# Designing a minibinder against DinB, mutant by mutant

The surface this binder covers combines an aromatic patch, a cluster of histidines and a positively charged edge. It belongs to the DNA damage-inducible protein DinB from *Hymenobacter coccineus*. The 63-residue minibinder meets it mainly through its third helix and the preceding loop.

Target sequence: MPTTRPEAGDFAPFYENYVALVPVGHDPLTALRSQTAEVQATFGALTEAQALTAYAPGKWTPKQVLLHLADAERVFTYRALRFARADNQELAGFDENAYADTSDANARSMSDLLAEYTATRAATLALFEGFTEVQLDRRGTANGAAVTVRALLFILPGHERHHLHVFHERYAPVLHS

Starting binder: RPMSIDAIYDGLKNFDPNDPDVKRVRQLYEAVKANPKAIGDPVKDYKDEIEDLYEELEEKARQ

Backbone model:
Amino acid sequence: MPTTRPEAGDFAPFYENYVALVPVGHDPLTALRSQTAEVQATFGALTEAQALTAYAPGKWTPKQVLLHLADAERVFTYRALRFARADNQELAGFDENAYADTSDANARSMSDLLAEYTATRAATLALFEGFTEVQLDRRGTANGAAVTVRALLFILPGHERHHLHVFHERYAPVLHS
Amino acid sequence: RPMSIDAIYDGLKNFDPNDPDVKRVRQLYEAVKANPKAIGDPVKDYKDEIEDLYEELEEKARQ
Repeated sequence: MPTTRPEAGDFAPFYENYVALVPVGHDPLTALRSQTAEVQATFGALTEAQALTAYAPGKWTPKQVLLHLADAERVFTYRALRFARADNQELAGFDENAYADTSDANARSMSDLLAEYTATRAATLALFEGFTEVQLDRRGTANGAAVTVRALLFILPGHERHHLHVFHERYAPVLHS
Repeated sequence: RPMSIDAIYDGLKNFDPNDPDVKRVRQLYEAVKANPKAIGDPVKDYKDEIEDLYEELEEKARQ
């Protein structure tokens, strides 16, 4: 049966745009599995030159976007792990621009970055598949906001869908012109 | 370099308030300001979208 969606109050309104990207009736674990193939196809089709091309000044390259997906996934699942273990220590946000700036993503091959992304997703699926309904209802505070483990399970595929939408809307036209 | 999101928000007065892009920029700006301690996701994603939408609003006005 599909995982029950988080309710209002299970996440700050701040995350609504991510949760909403997983449509009503869709299972978040199924979304993560199908999105893995979409990310691999989308980023794997790029030449190295394309993978280094931002769509506008100050925006990330596709290599930086891909590594960010893995970084964010690790942070979101770390939060899910801690809160599922009833460890309610408040967790910090992370400065994504600082991570992108210090990662040297652009010096890595797309094949290497995709291997890291894929390994990260495999660990994520194993983690969430092991959670009980009781654990999914546990909550904590991260990045200044309350969030349940259930909400994080929806936020993760939604955050990735956001970046896939941005890629198709903003990067693809520039890369194919 | 792109305008700050505060400057973008002030500039919305120069556009049709019923334009869906104006409404979206306002919604995102308000979400960022309601969560002043937050860093990173979704703050960066919202700032990027605000910047992109404002550029589109300005482009439409030049046509």

Every structure and binding effect here comes from computation, not experiment. Mutations are always in the binder, and each mutant is built on and compared with the working design, the best so far.

## 1. Positions 3 and 39

Changing M to P at position 3 and I to S at position 39 gives a poorer predicted binder. Position 3 has no lasting target contact either way. In the loop, S39 keeps the backbone hydrogen bond to target N143 but loses isoleucine's packing against G93 and F94. That uncompensated loss may explain the drop.

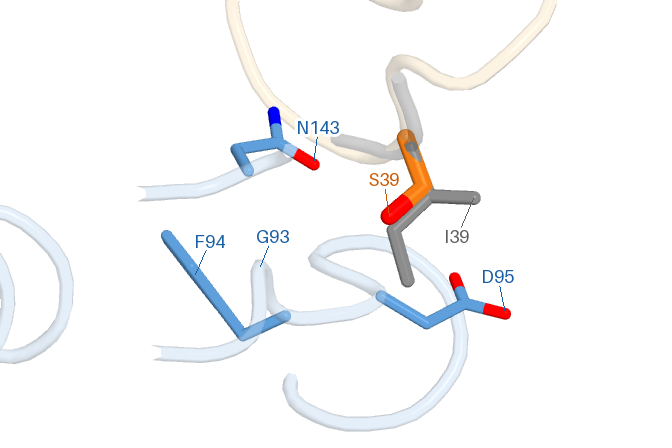
I to S at position 39, with the old side chain gray, the new one orange, and target G93, F94, D95 and N143 blue. Only one of the repeated predictions is pictured each time, with dashes for its possible hydrogen bonds; the description keeps to bonds found in a majority of the models.

## 2. Positions 38, 43, 44 and 45

With A to E at position 38, V to I at 43, K to Y at 44 and D to E at 45, predicted binding is much weaker. The longer E45 adds hydrogen bonds to target H68 and H159, but positions 38 and 43 let go of target F14, and 44 leaves W60. The lost packing may outweigh the polar gains.

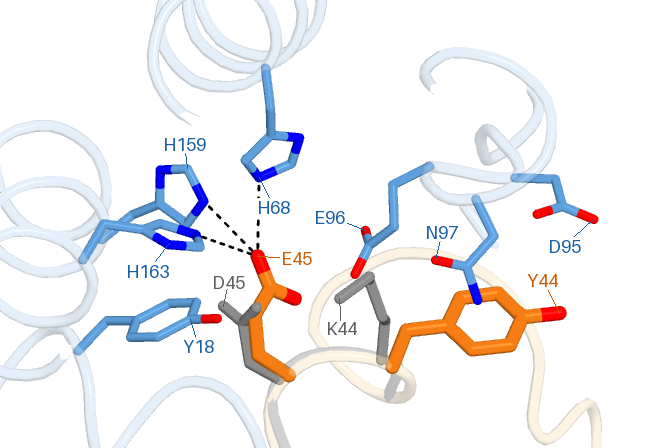
D to E at 45 and K to Y at 44, with target Y18, H68, E96 and H159.

## 3. Positions 41 and 52

The mutant with D to K at position 41 and D to Y at position 52 scores far below the working design. D41 hydrogen-bonds to target Y18 and H159, while D52 forms salt bridges with target K59 and R170. Neither replacement is acidic, a plausible problem, although the mutant cannot be placed reliably.

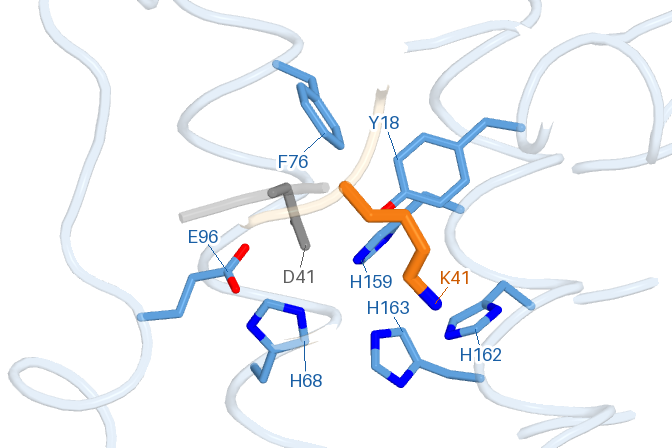
D to K at 41, overlaid on the working design's pose near target Y18, E96 and H159.

## 4. Positions 45 and 51

Together, D to R at position 45 and E to L at position 51 are predicted to destabilize the complex greatly. The new arrangement is uncertain. Arginine may fit poorly where D45 hydrogen-bonds to target Y18 and H163, and leucine cannot reproduce E51's salt bridge with target K59.

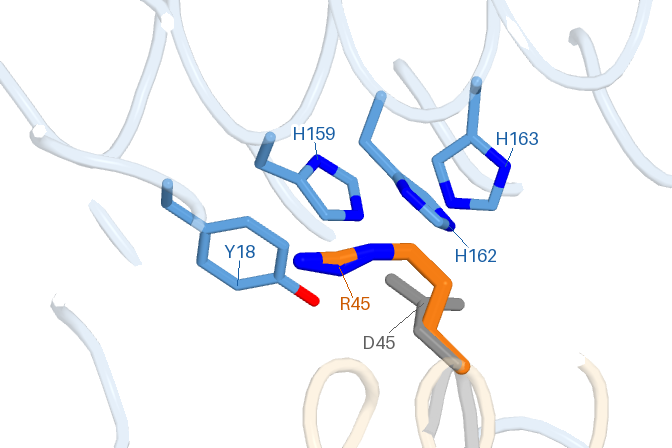
D to R at 45, overlaid on the working design's pose near target Y18 and H163.

## 5. Positions 45 and 53

Pairing D to H at position 45 with L to K at position 53 yields a far poorer predicted binder, with no dependable pose. L53 only grazes target R170, so suspicion falls on losing the aspartate beside the target's histidines, though neither mutation is tested alone.

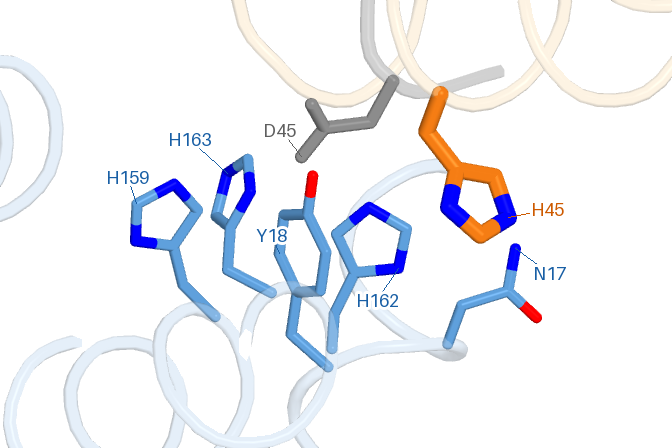
D to H at 45, with target Y18, H159, H162 and H163.

## 6. Positions 44 and 46

This mutant carries K to F at position 44 and Y to F at position 46, and it underperforms in silico. F44 rests against target E96 instead of W60 and N97. F46 still touches target F14 and N17 but lacks the hydroxyl that bonded to them. The two effects cannot be separated here.

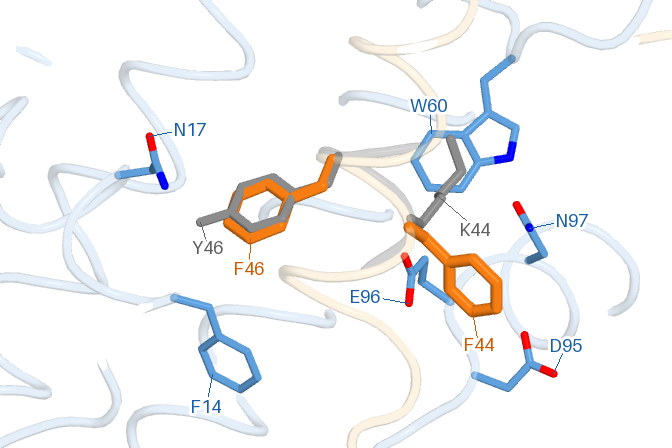
K to F at 44 and Y to F at 46, with target F14, N17, W60 and E96.

## 7. Positions 31, 35, 44 and 52

After A to L at position 31, N to D at 35, K to Q at 44 and D to E at 52, predicted binding is far weaker. The original residues reach target F14, W60 and the basic edge. Position 52 keeps its charge, but without a trustworthy pose the cause stays open.

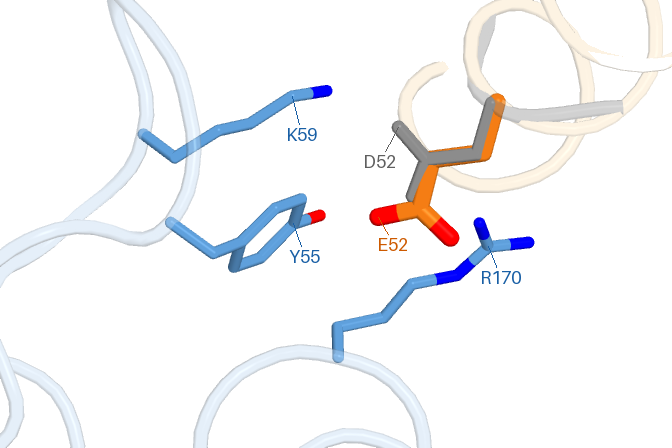
D to E at 52, overlaid on the working design's pose near target Y55, K59 and R170.

## 8. Positions 35, 39, 48 and 52

Combining N to M at position 35, I to D at 39, D to N at 48 and D to F at 52 scores far below the working design. N48 reduces a salt bridge with target K59 to a hydrogen bond, and F52 trades its bridges for packing against target E169 and R170. Poorer charge pairing probably contributes, though D39 also loses most of that position's contact.

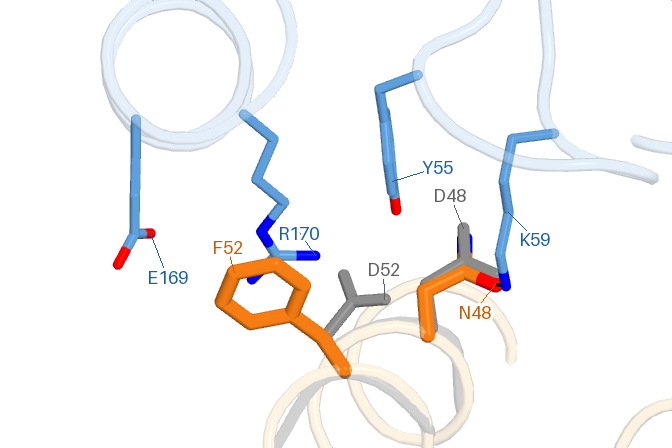
D to F at 52 and D to N at 48, with target Y55, K59, E169 and R170.

## 9. Positions 35, 41, 43 and 48

Here N to A at position 35, D to N at 41, V to I at 43 and D to E at 48 make a much poorer predicted binder. These chemically modest changes affect residues touching target F14, H159 and K59, but no reliable structure shows which matters.

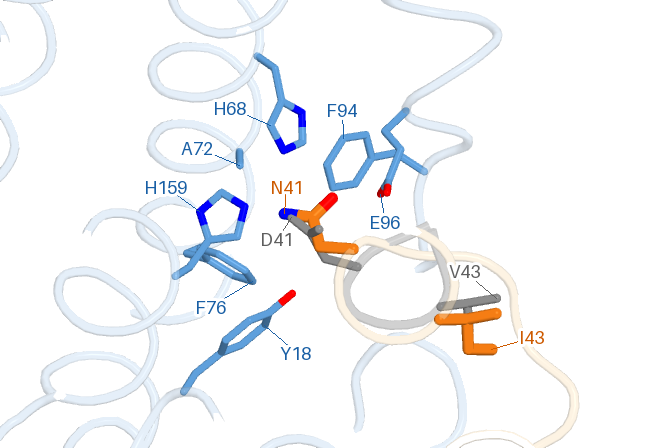
D to N at 41 and V to I at 43, with target Y18, H68, E96 and H159.

## 10. Positions 31, 32, 45 and 48

Introducing A to M at position 31, V to Q at 32, and D to Y at both 45 and 48 is predicted to destabilize the complex severely. Placement is unresolved. Bulky, neutral rings may be poor substitutes for the small acids facing target H163 and K59.

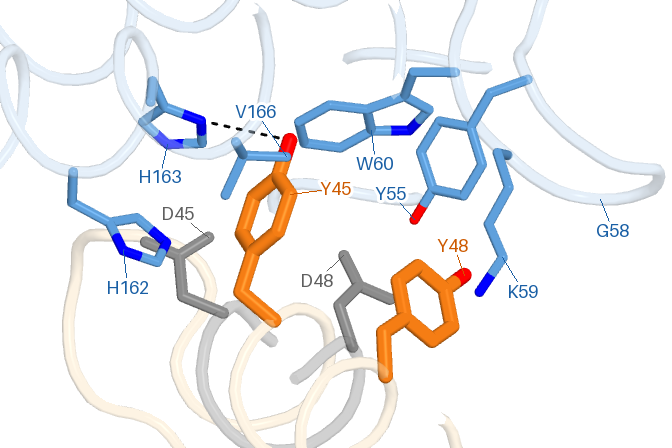
D to Y at 45 and 48, with target K59, W60, H162 and H163.

## 11. Positions 24, 46, 52 and 56

With R to L at position 24, Y to H at 46, D to S at 52 and E to Q at 56, the mutant underperforms badly in silico. It removes the acids paired with target R170 and alters the partners of target N17. Either could matter, but the new contacts are unknown.

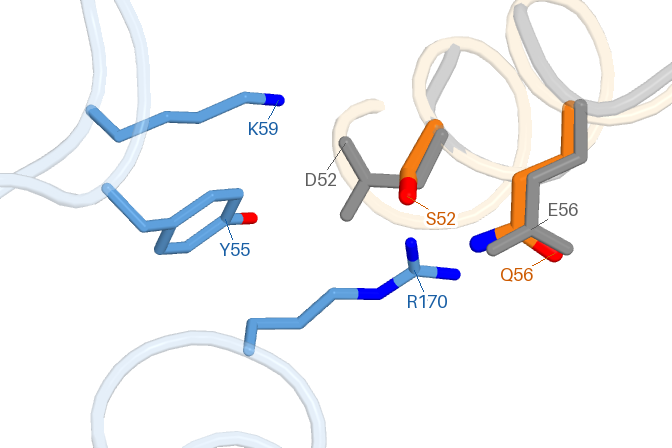
D to S at 52 and E to Q at 56, overlaid on the working design's pose near target K59 and R170.

## 12. Positions 24 and 32

Changing R to Y at position 24 and V to A at position 32 makes predicted binding much weaker. In the binder's second helix, R24 hydrogen-bonds to target N17 and V32 merely brushes F14. Such light contacts do not explain the large drop, and no convincing pose emerges.

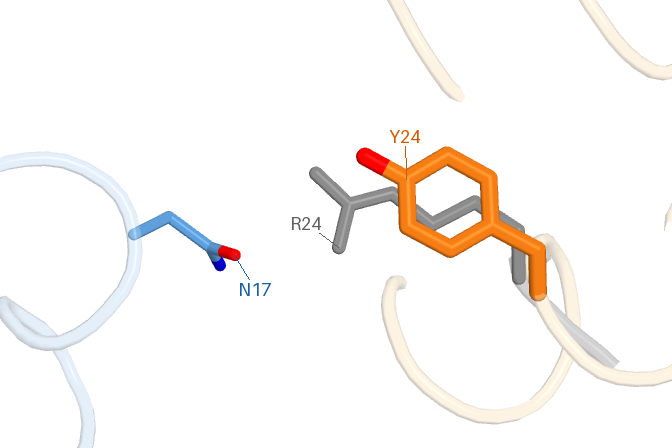
R to Y at 24, overlaid on the working design's pose near target N17.

## 13. Positions 24, 32, 35 and 44

The combination of R to M at position 24, V to M at 32, N to R at 35 and K to R at 44 scores far below the working design. R44 gains hydrogen bonds to target G58, E96 and N97. However, the binder shifts, M24 loses target N17, and the loop sheds packing against target F14, G93 and F94, possibly a net loss.

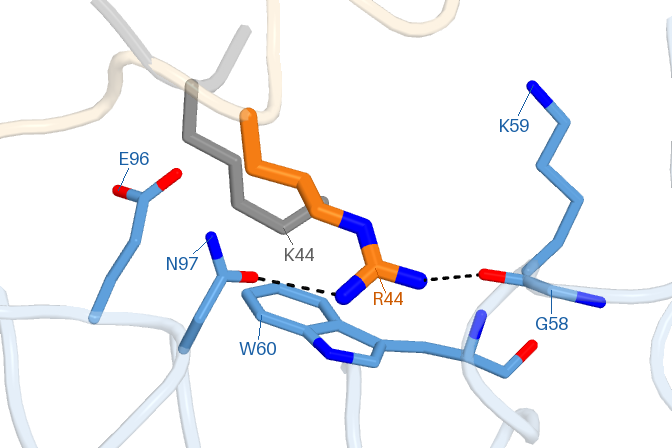
K to R at 44, with target G58, W60, E96 and N97.

## 14. Positions 31, 40, 48 and 51

Mutating A to V at position 31, G to Y at 40, D to I at 48 and E to R at 51 gives a far poorer predicted binder. Its pose is uncertain. Removing acids that pair with target K59 may hurt, as may putting a large ring in place of the loop's glycine.

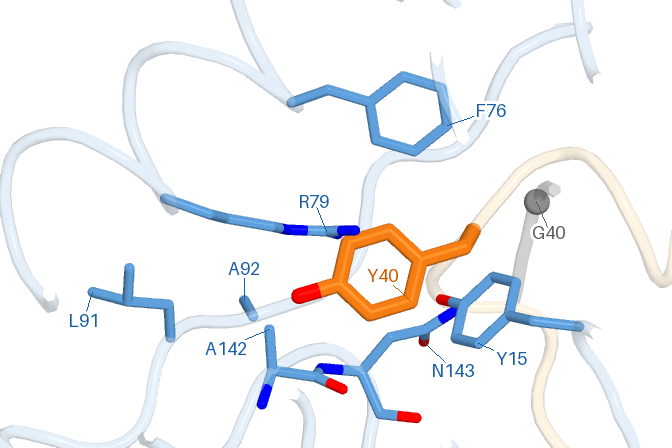
G to Y at 40, overlaid on the working design's pose near target Y15, F76, R79 and N143.

## 15. Positions 49 and 52

Together, E to R at position 49 and D to Q at position 52 are predicted to destabilize the complex sharply. E49 only skims target H162, whereas D52 bridges K59 and R170. A more positive helix probably suits this basic edge less well, though no firm pose confirms it.

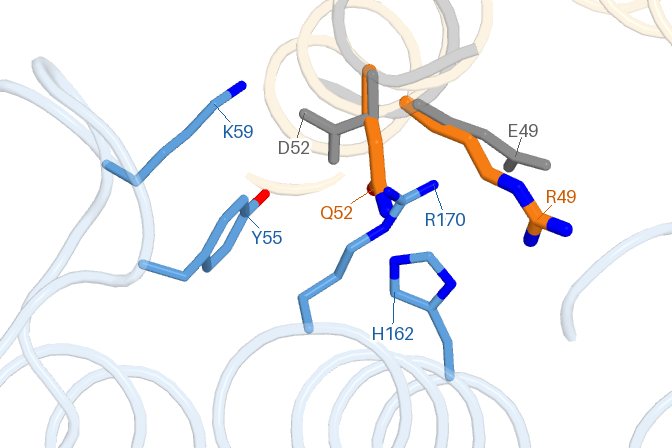
D to Q at 52 and E to R at 49, overlaid on the working design's pose near target K59, H162 and R170.

## 16. Positions 55 and 56

With E to A at position 55 and E to D at position 56, the mutant outperforms the working design in silico. Position 55 has no lasting target contact. The shorter D56 keeps the salt bridge to target R170 and no longer sits near the acidic E169, which may relieve repulsion. Both mutations enter the working design, until now the starting sequence.

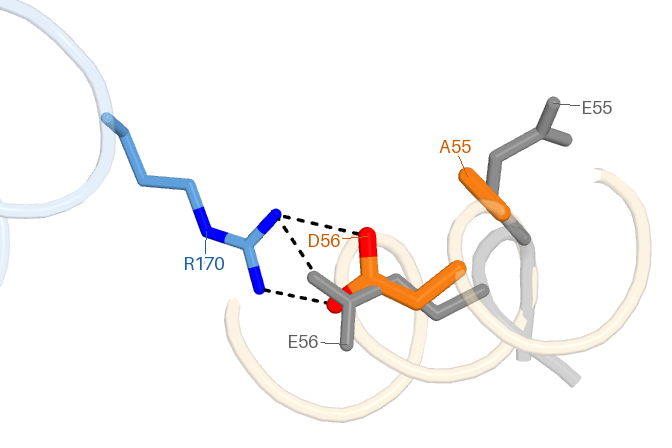
E to D at 56 and E to A at 55, with target R170.

## 17. Positions 35, 39, 42 and 46

After N to Q at position 35, I to K at 39, P to G at 42 and Y to F at 46, predicted binding is stronger, and all four are kept. Q35 stays against target F14. K39 exchanges isoleucine's contacts for a salt bridge with target D95. G42 gives up proline's packing on the aromatic patch but makes a backbone hydrogen bond to target E96, perhaps helped by glycine's flexibility and free backbone NH.

F46 loses tyrosine's hydrogen bonds while extending its packing to target Y18 and H162. The same mutation appears in mutant 6, which underperforms, so the credit belongs to the combination.

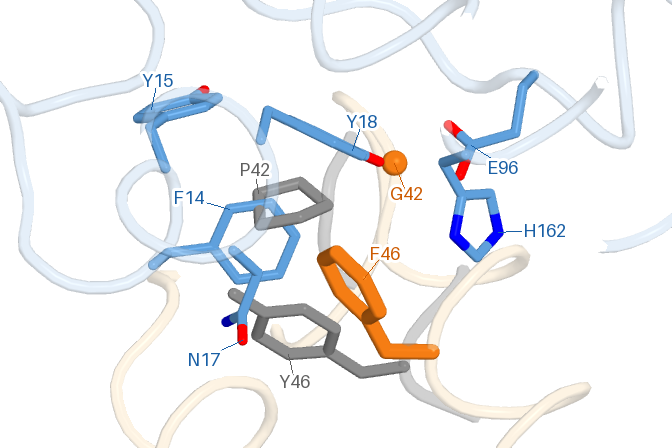
Y to F at 46 and P to G at 42, with target F14, Y18, E96 and H162.

## What this target wants from a binder

The best design is mutant 17, which includes the mutations of mutant 16 and is a far better predicted binder than the start.

Final sequence: RPMSIDAIYDGLKNFDPNDPDVKRVRQLYEAVKAQPKAKGDGVKDFKDEIEDLYADLEEKARQ

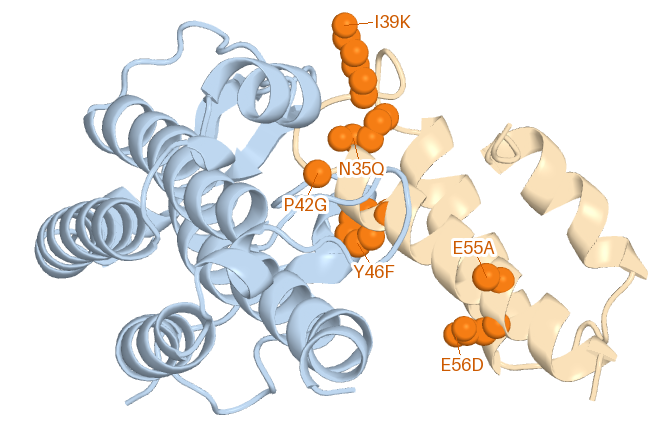
The final complex, with the target pale blue, the binder pale orange and side chains that differ from the start as orange spheres.

The predictions favor short acids at the center: binder D41 against target Y15 and R79, and binder D45 against target Y18 and H163. They also favor acids at binder positions 48, 51, 52 and 56, facing target K59 and R170.

Around these, binder A31, Q35, V43 and the aromatic F46 cover target F14, while binder R24 hydrogen-bonds to N17. Lysines at 39 and 44 meet target D95 and W60 respectively, and the binder's backbone around G42 bonds to target E96.

The predictions argue against replacing D41, D45, D48 or D52, even with similar residues, and against losing K44 or adding positive charge opposite the basic edge. Every mutant that does so scores below its working design. Because all the mutations come in groups, these preferences are inferences from combinations.